# Reviewing minibinder edits against CheD

The target is the chemotaxis protein CheD from Geobacter sp.

Target sequence: MSRIVSVGISEFRVAAAPAILVTYGLGSCVGIALYDPVALTGGLAHTLLPAPVRALEHAEKSAKFTCWAVGLMVEELVKCGCASDHLVAKLAGGATMFEPQHRSTHGGIGERNVSAAREALERCGIPLVAEDTGDDYGRSLEFNTATGFIMVRALQRPIKQL

Starting binder sequence: MKKSREQIEKEYFQAQYFAEKAYFILENYPDISKEDKEILLDLLLDASDDVDKFMENKDKYQEVIDKYLQ

Computed backbone of the complex, before any changes:
């Protein structure tokens, strides 16, 4: 019987099977799922910002920053018995929810979150095996640690499985 | 009082939207006043760590955003 583990904005959680990690309200945020299919253990992060800006240079490392979230999850997953070289990643979110007038040469926060996640995964040597990113709509995720599958829900859209 | 899933999602979307604007202003307006900078940093902290507190202060955050983004 699977327990439900809720992941709020700017945090991550890890859980072994049988558990379903859930998060709501992925707009420009990204959801980063890491999974060890041998240990049947996963982590889900719901980030907020790509990286600290200069004004936040003293910020404590946390899952609010996409650039830090992957490394923090890997540390916790290894403590829970995962092998870092077993981990695979799935990514969702990073939408442009509002048509911002300040959407300039650097792209919106959603695009920057996706880029930060890809870079962090590459630095950790973790393959990105599926994604549902970008576009202009919000998402919620249900990540089943028994199967490794993610159900992506969006308003008035078919459920997508990653 | 219990919040519905839909209310949580709505508040998360609002927090993300405000955080995006604050992040843009902090990156692109080096001449921002000390007072406005501190308010936008509080916005980012609340949006990430305490969405209820963010919602309580949303009007204050909006006032500062409107000074820089038209």
């Amino acid at each position: 019987m699977s327990r439900i583990v809720s992941v709020g904005i700017s945090e991550f959680r890890v859980a072994a099977a049988p558990a379903i990690l859930v998060t709501y309200g992925l707009g420009s945020c990204v959801g980063i799922a890491l999974y060890d299919p041998v240990a049947l253990t996963g982590g889900l992060a719901h980030t907020l910002l790509p990286a600290p800006v200069r004004a936040l240079e003293h910020a404590e490392k946390s899952a609010k920053f996409t650039c830090w979230a992957v490394g923090l999850m890997v540390e916790e997953l290894v403590k829970c018995g995962c092998a870092s070289d077993h981990l695979v990643a799935k990514l969702a979110g990073g939408a442009t929810m509002f048509e911002p007038q300040h959407r300039s040469t650097h792209g919106g926060i959603g695009e920057r979150n996706v880029s930060a996640a890809r870079e962090a995964l590459e630095r950790c040597g973790i393959p990105l095996v599926a994604e549902d990113t970008g576009d202009d709509y919000g998402r919620s995720l249900e990540f089943n640690t028994a199967t490794g599958f993610i159900m992506v829900r969006a308003l008035q859209r078919p459920i997508k499985q990653l | 009082m219990k919040k519905s899933r839909e209310q949580i999602e709505k508040e998360y979307f609002q927090a993300q939207y405000f955080a995006e604007k604050a992040y843009f202003i902090l990156e692109n307006y080096p001449d921002i006043s000390k007072e406005d900078k501190e308010i936008l940093l509080d916005l980012l902290l609340d949006a990430s760590d305490d969405v209820d507190k963010f919602m309580e202060n949303k009007d204050k955050y909006q006032e500062v955003i409107d000074k820089y983004l038209q």

Every structure and every effect on binding described here comes from computation, and none has been measured in an experiment.

## S48F

Under the S48F edit, interaction with the target is predicted to be strongly disfavoured relative to the starting design. The binder's S48, on its second helix, lies against the target's K64 and hydrogen-bonds to it. Phenylalanine keeps a backbone hydrogen bond to the target's S10 and reaches the target's L48, L49 and F65, but gives up the bond to K64. The added hydrophobic contact does not pay off, perhaps because a bulky ring suits this spot beside a lysine less well than a small hydroxyl. The starting design remains the running best.

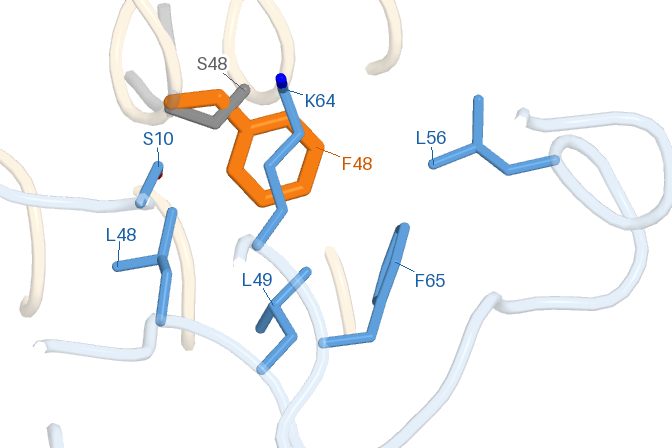
S48F, with the old side chain in gray, the new one in orange and target residues, including S10, L49 and K64, in blue. These views use one predicted model apiece and draw its polar contacts as dashes; a bond that most other predictions lack is treated as absent in the text.

## L44F

The L44F mutant seems, in the model, to bind less strongly than the running best. The binder's L44, also on the second helix, rests on the target's L49. Phenylalanine keeps that contact and adds the target's L56, while the binder's Y23 gains a hydrogen bond to the target's R112. These gains do not explain the decline, and the edit is dropped.

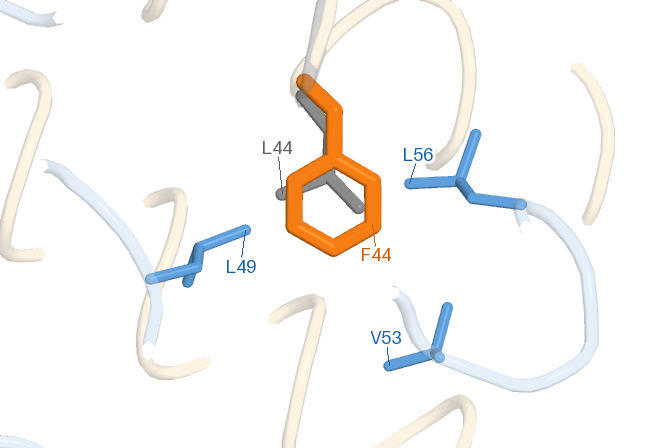
L44F with the target's L49, V53 and L56.

## E20L

After E20L, the predicted affinity for the target is lower. The binder's E20, midway along the first helix, lies against the target's I109, and leucine touches both I109 and the target's S28. Further back on the helix, however, the binder's Y12 loses the target's G25 and H46, and its F13 loses the target's G27. Leucine looks a natural partner for isoleucine, but it may disturb how the rest of the helix sits. E20 stays.

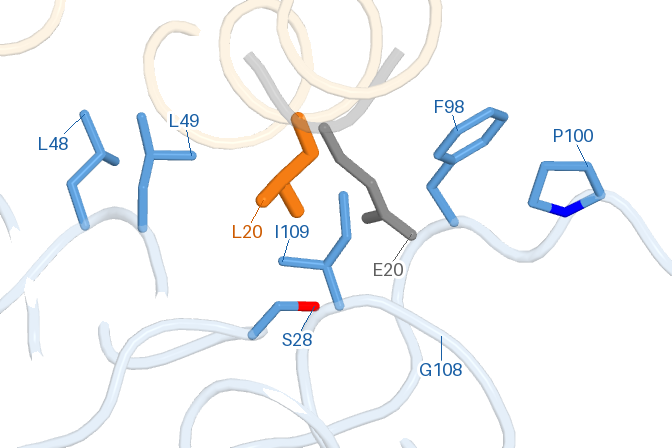
E20L among target residues including S28, F98 and I109.

## L26V

Note on L26V: computed binding goes down. The binder's L26, late in the first helix, only grazes the target's V53 and A55. Valine makes firmer contact with V53, while the binder's Y12 loses the target's G25. A side chain branched at its beta carbon is less comfortable in a helix than leucine, which may outweigh the local gain. The edit is not kept.

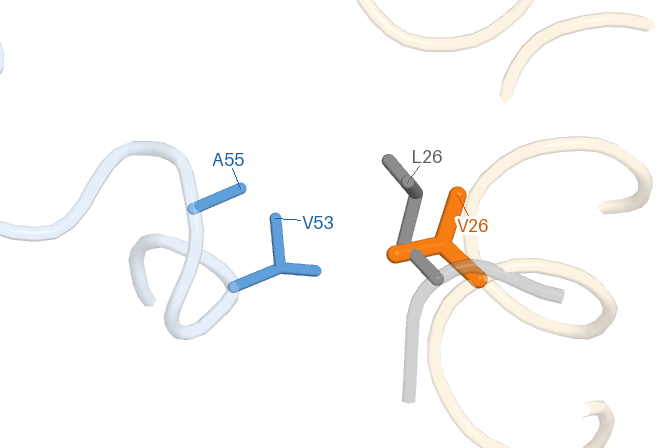
L26V beside the target's V53 and A55.

## L41N

As long as L41N is included, the binder is expected to outbind the running best. The binder's L41, on the second helix, leans on A55 and L56 in a target loop. Asparagine still touches L56, adds contact with the target's E57, and hydrogen-bonds to the backbone of A55 and E57. Loops often leave backbone groups free, and an amide can pair with them where leucine cannot. That probably accounts for the gain, although the binder's E20 also picks up hydrogen bonds to the target's S28 and the backbone of F98. This mutant becomes the running best.

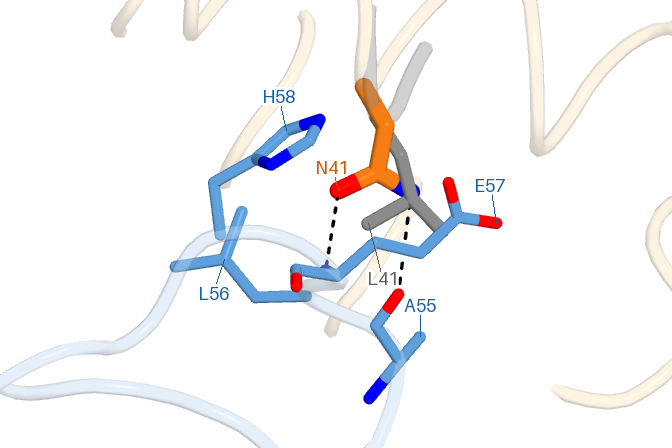
L41N against the target's A55, L56, E57 and H58.

## F13Y

With F13Y, the modelled complex seems more tightly bound. In the running best, the binder's F13 on the first helix covers the target's G25, G27 and G138. Glycines have no side chain, so a flat ring can lie close to their backbone. Tyrosine keeps these contacts and extends to the target's L26 and M97, and the binder's Q16 regains a hydrogen bond to the backbone of the target's C29. The new hydroxyl shows no hydrogen bond to the target, so better seating is the likelier benefit. F13Y is carried forward with L41N.

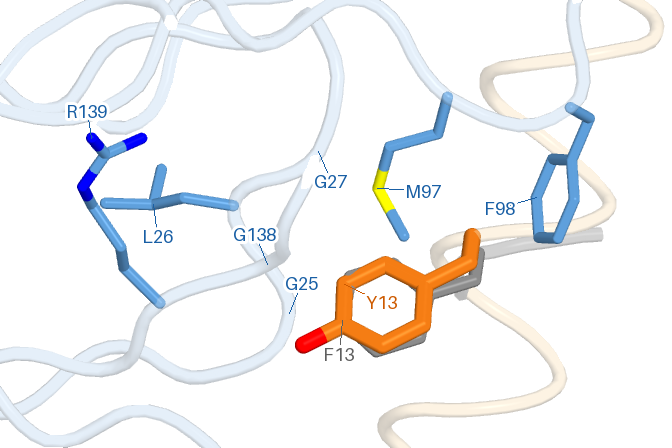
F13Y among target residues including G25, L26, G27, M97 and G138.

## N41E

Under the N41E edit, interaction with the target is predicted to be essentially unaffected. The binder's residue 41 gives up its hydrogen bonds to the backbone of the target's A55 and E57, and instead touches the target's V53 and forms a salt bridge with R54. The pose shifts, and the binder's Y23 loses the target's L49 and P50. One polar attachment appears to replace another with no net advantage, so N41 stays.

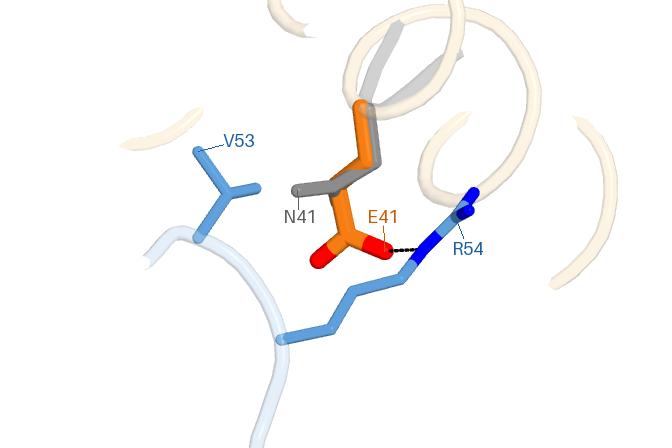
N41E near the target's V53 and R54, with the old binder laid onto the new pose.

## E20L/N41H

The E20L/N41H mutant seems, by prediction, to bind far less strongly than the running best. The binder's L20 again touches the target's S28 and I109. Its H41 keeps contact with the target's L56 but makes none of asparagine's backbone hydrogen bonds, and its Y13 loses the target's M97. E20L was unfavourable alone in an earlier background, and the missing bonds at position 41 plausibly add to that, but the shares cannot be separated. Neither edit is kept.

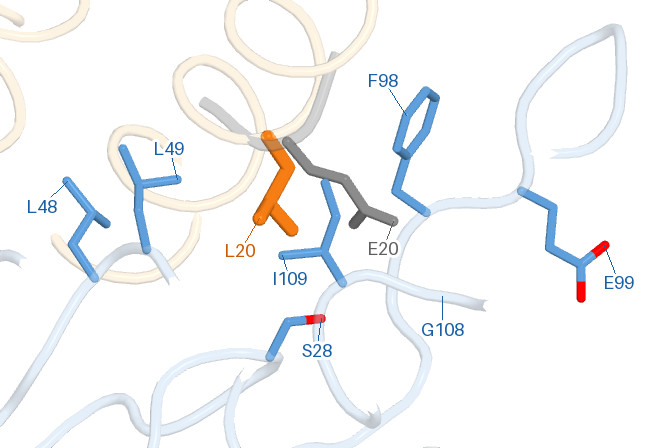
The E20L edit among target residues including S28, E99 and I109.

## Q16L

After Q16L, the computed affinity is much lower. The binder's Q16, on the first helix, hydrogen-bonds to the backbone of G25, G27, S28 and C29 in a glycine-rich target loop. Leucine fills the space, touching the target's I9, G25, C29 and L48, but cannot make those bonds. Covering backbone groups without offering them a partner is a likely source of the large penalty. Q16 stays.

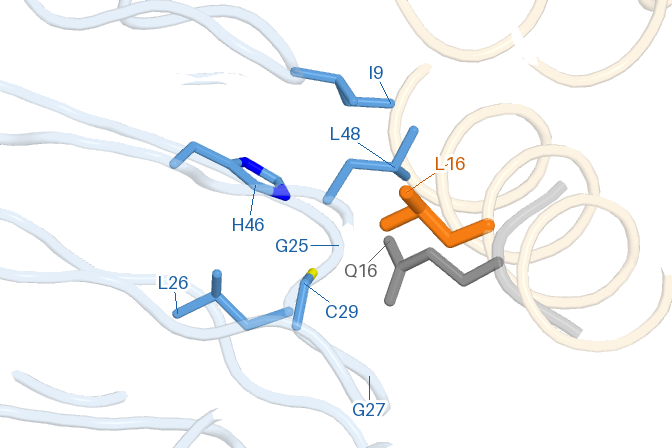
Q16L among target residues including I9, G25, G27, C29 and L48.

## N41S

Note on N41S: predicted binding goes down sharply. Serine at binder position 41 only brushes the target's A55 and L56, and the hydrogen bonds to the backbone of A55 and E57 disappear. Polarity alone appears insufficient. Asparagine and glutamate each reach a polar partner on this stretch of the target, whereas serine is probably too short. The running best is unchanged.

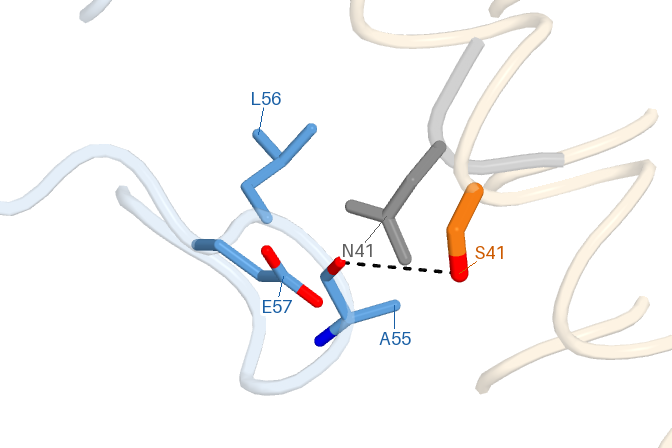
N41S beside the target's A55, L56 and E57.

## L44F with F13Y/L41N in place

As long as L44F is included, the binder is expected to underperform the running best. As before, phenylalanine adds the target's L56 to the existing contact with L49. This time hydrogen bonds are lost between the binder's Q16 and the backbone of the target's C29, and between the binder's R5 and the target's S140. A decline in both backgrounds suggests that the ring fits less well than leucine, and L44 stays.

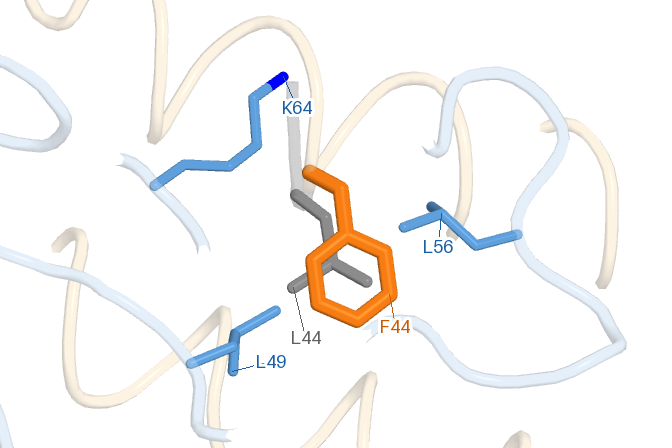
L44F with the target's L49, L56 and K64.

## R5M

With R5M, the modelled complex seems about as tightly bound. The binder's R5, near the start of the first helix, rests on the target's Y24 and hydrogen-bonds to S140, but also sits near the like charge of the target's R153. Methionine keeps only the Y24 contact. Losing the hydrogen bond and relieving the repulsion may roughly cancel. The edit is not carried forward.

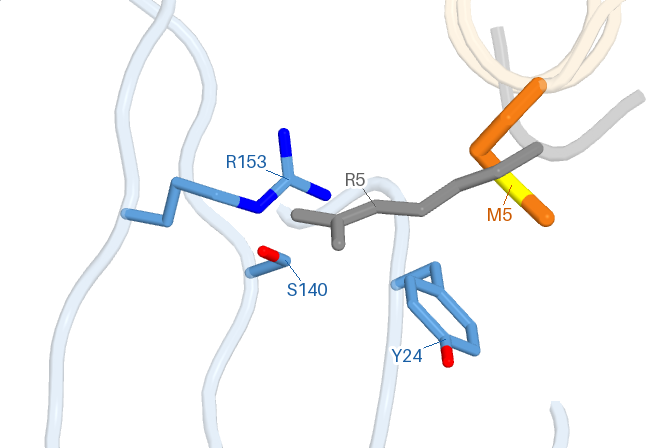
R5M with the target's Y24, S140 and R153.

## E9D/L26P

Under the E9D/L26P edits, interaction with the target is predicted to be disfavoured. On the binder's first helix, the shorter D9 keeps the target's G25 but loses Y24, and P26 loses the contact with the target's A55. Nearby, the binder's Y23 loses its hydrogen bond to the backbone of the target's A51, and the binder's E27 loses its salt bridge to the target's R112. Proline may distort this end of the helix, though neither edit is tested alone. Both are dropped.

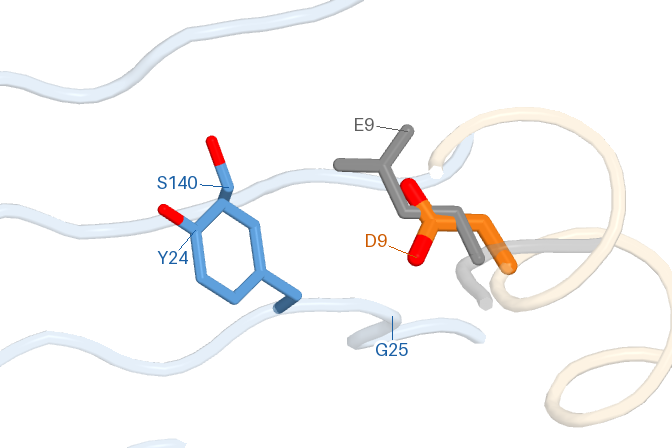
The E9D edit with the target's Y24, G25 and S140.

## R5I/K21R

The R5I/K21R mutant seems, in the model, to bind more strongly than the running best. The binder's I5 keeps contact with the target's Y24 and removes the positive charge near R153, while the binder's E9 takes over hydrogen bonding to the target's S140. Further along the first helix, K21 has no stable partner on the target, whereas R21 forms a salt bridge with the target's E99. The neutral result for R5M makes that bridge a tempting explanation, but isoleucine is not methionine, and neither edit is isolated. Both join the running best.

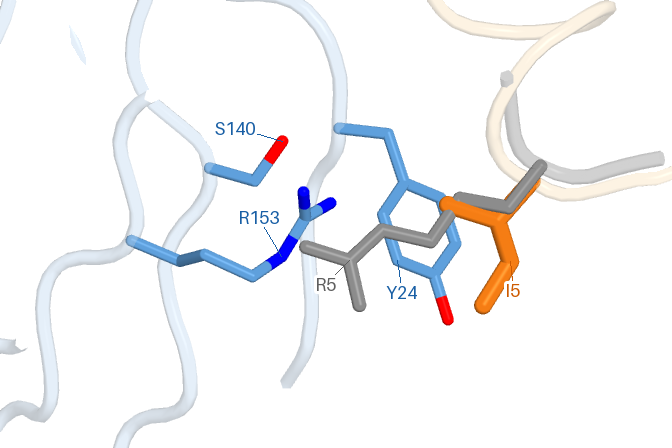
The R5I edit with the target's Y24, S140 and R153.

## Y23T

After Y23T, the expected affinity is much lower. The binder's Y23, on the first helix, spans the target's L49, P50, V53 and I109 and hydrogen-bonds to the backbone of A51. Threonine retains only I109. The pose shifts, and the binder's A19 and L26 lose the target's L48 and A55, respectively. Tyrosine's reach appears to anchor this part of the helix, so it stays.

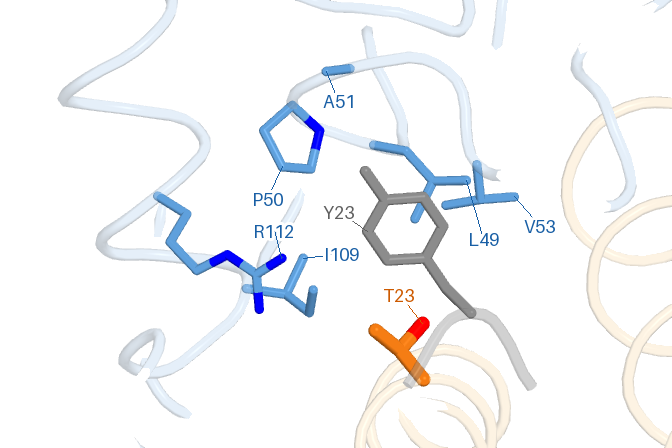
Y23T with the target's L49, P50, A51, V53, I109 and R112.

## L26I

Note on L26I: modelled binding goes down. In the running best, the binder's L26 rests on the target's A55, whereas isoleucine touches V53 instead. The binder's E27 loses its own contact with V53, and its N41 loses the hydrogen bond to the A55 backbone. Valine also favoured V53 and also did worse, suggesting that beta branching is a poor fit here. The edit is dropped.

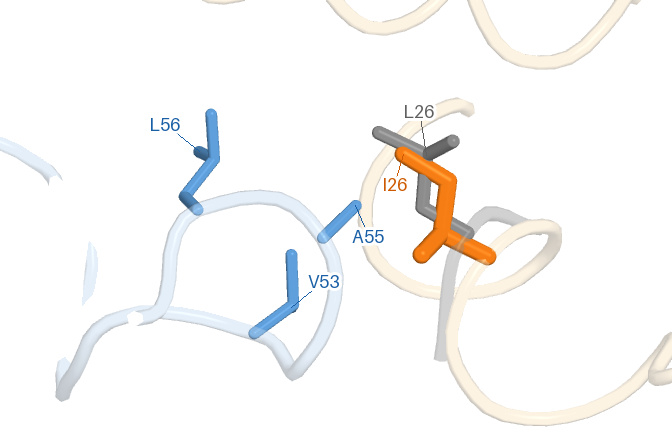
L26I beside the target's V53, A55 and L56.

## Q16I

As long as Q16I is included, the binder is predicted to underperform the running best. Isoleucine touches the target's I9 and C29 but forfeits glutamine's hydrogen bonds to the backbone of the glycine-rich loop. The decline is smaller than for Q16L, though the backgrounds differ. Both results suggest that hydrophobic contact cannot replace the amide, and Q16 stays.

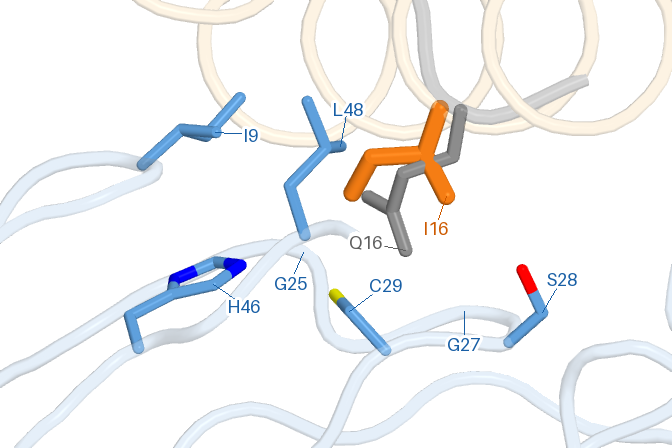
Q16I among target residues including I9, G25, G27, S28 and C29.

## The resulting design

The best design overall carries R5I/F13Y/K21R/L41N. It is predicted to bind much more strongly than the starting design, and its modelled interface is a confident one.

Final binder sequence: MKKSIEQIEKEYYQAQYFAERAYFILENYPDISKEDKEILNDLLLDASDDVDKFMENKDKYQEVIDKYLQ

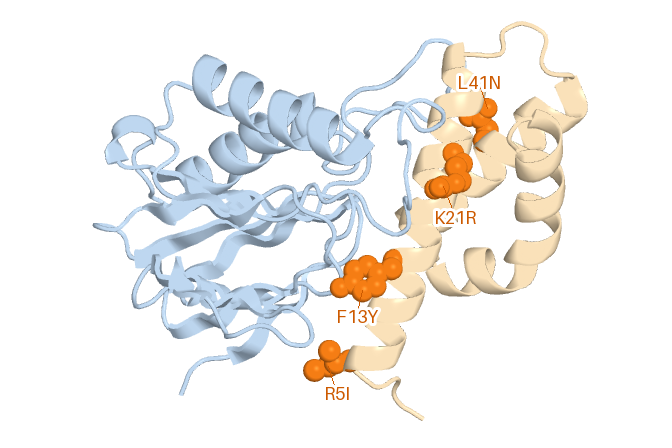
The whole final complex, with the target in pale blue, the binder in pale orange and the side chains that differ from the start as orange spheres.

## What the predictions favour against CheD

The binder's first helix carries most of the interface. The predictions favour glutamine at binder position 16, bonded to the backbone of the target's G25 and G27 to C29. They favour tyrosine at 13, over the target's glycines and M97, and at 23, across the target's L49, P50, V53 and I109. Glutamate is preferred to leucine at 20, where it ends up bonded to the target's S28.

On the second helix, binder position 41 is best served by a polar side chain that reaches a partner: asparagine for the target's A55 and E57 backbone or, about equally, glutamate for its R54. Leucine is preferred at 44, and serine at 48 beside the target's K64.

Toward the edges, the best design pairs the binder's E9, R21 and E27 with the target's R153, E99 and R112, respectively, although none of these salt bridges is tested alone. Binder position 5 tolerates a hydrophobic side chain against the target's Y24.

The predictions argue against hydrophobic replacements at binder positions 16 and 20, phenylalanine at 44 or 48, and short side chains at 23 or 41. At 26 they favour leucine over valine or isoleucine, and proline is suspect. Extra hydrophobic contact repeatedly fails to improve predicted binding, especially when it costs a hydrogen bond.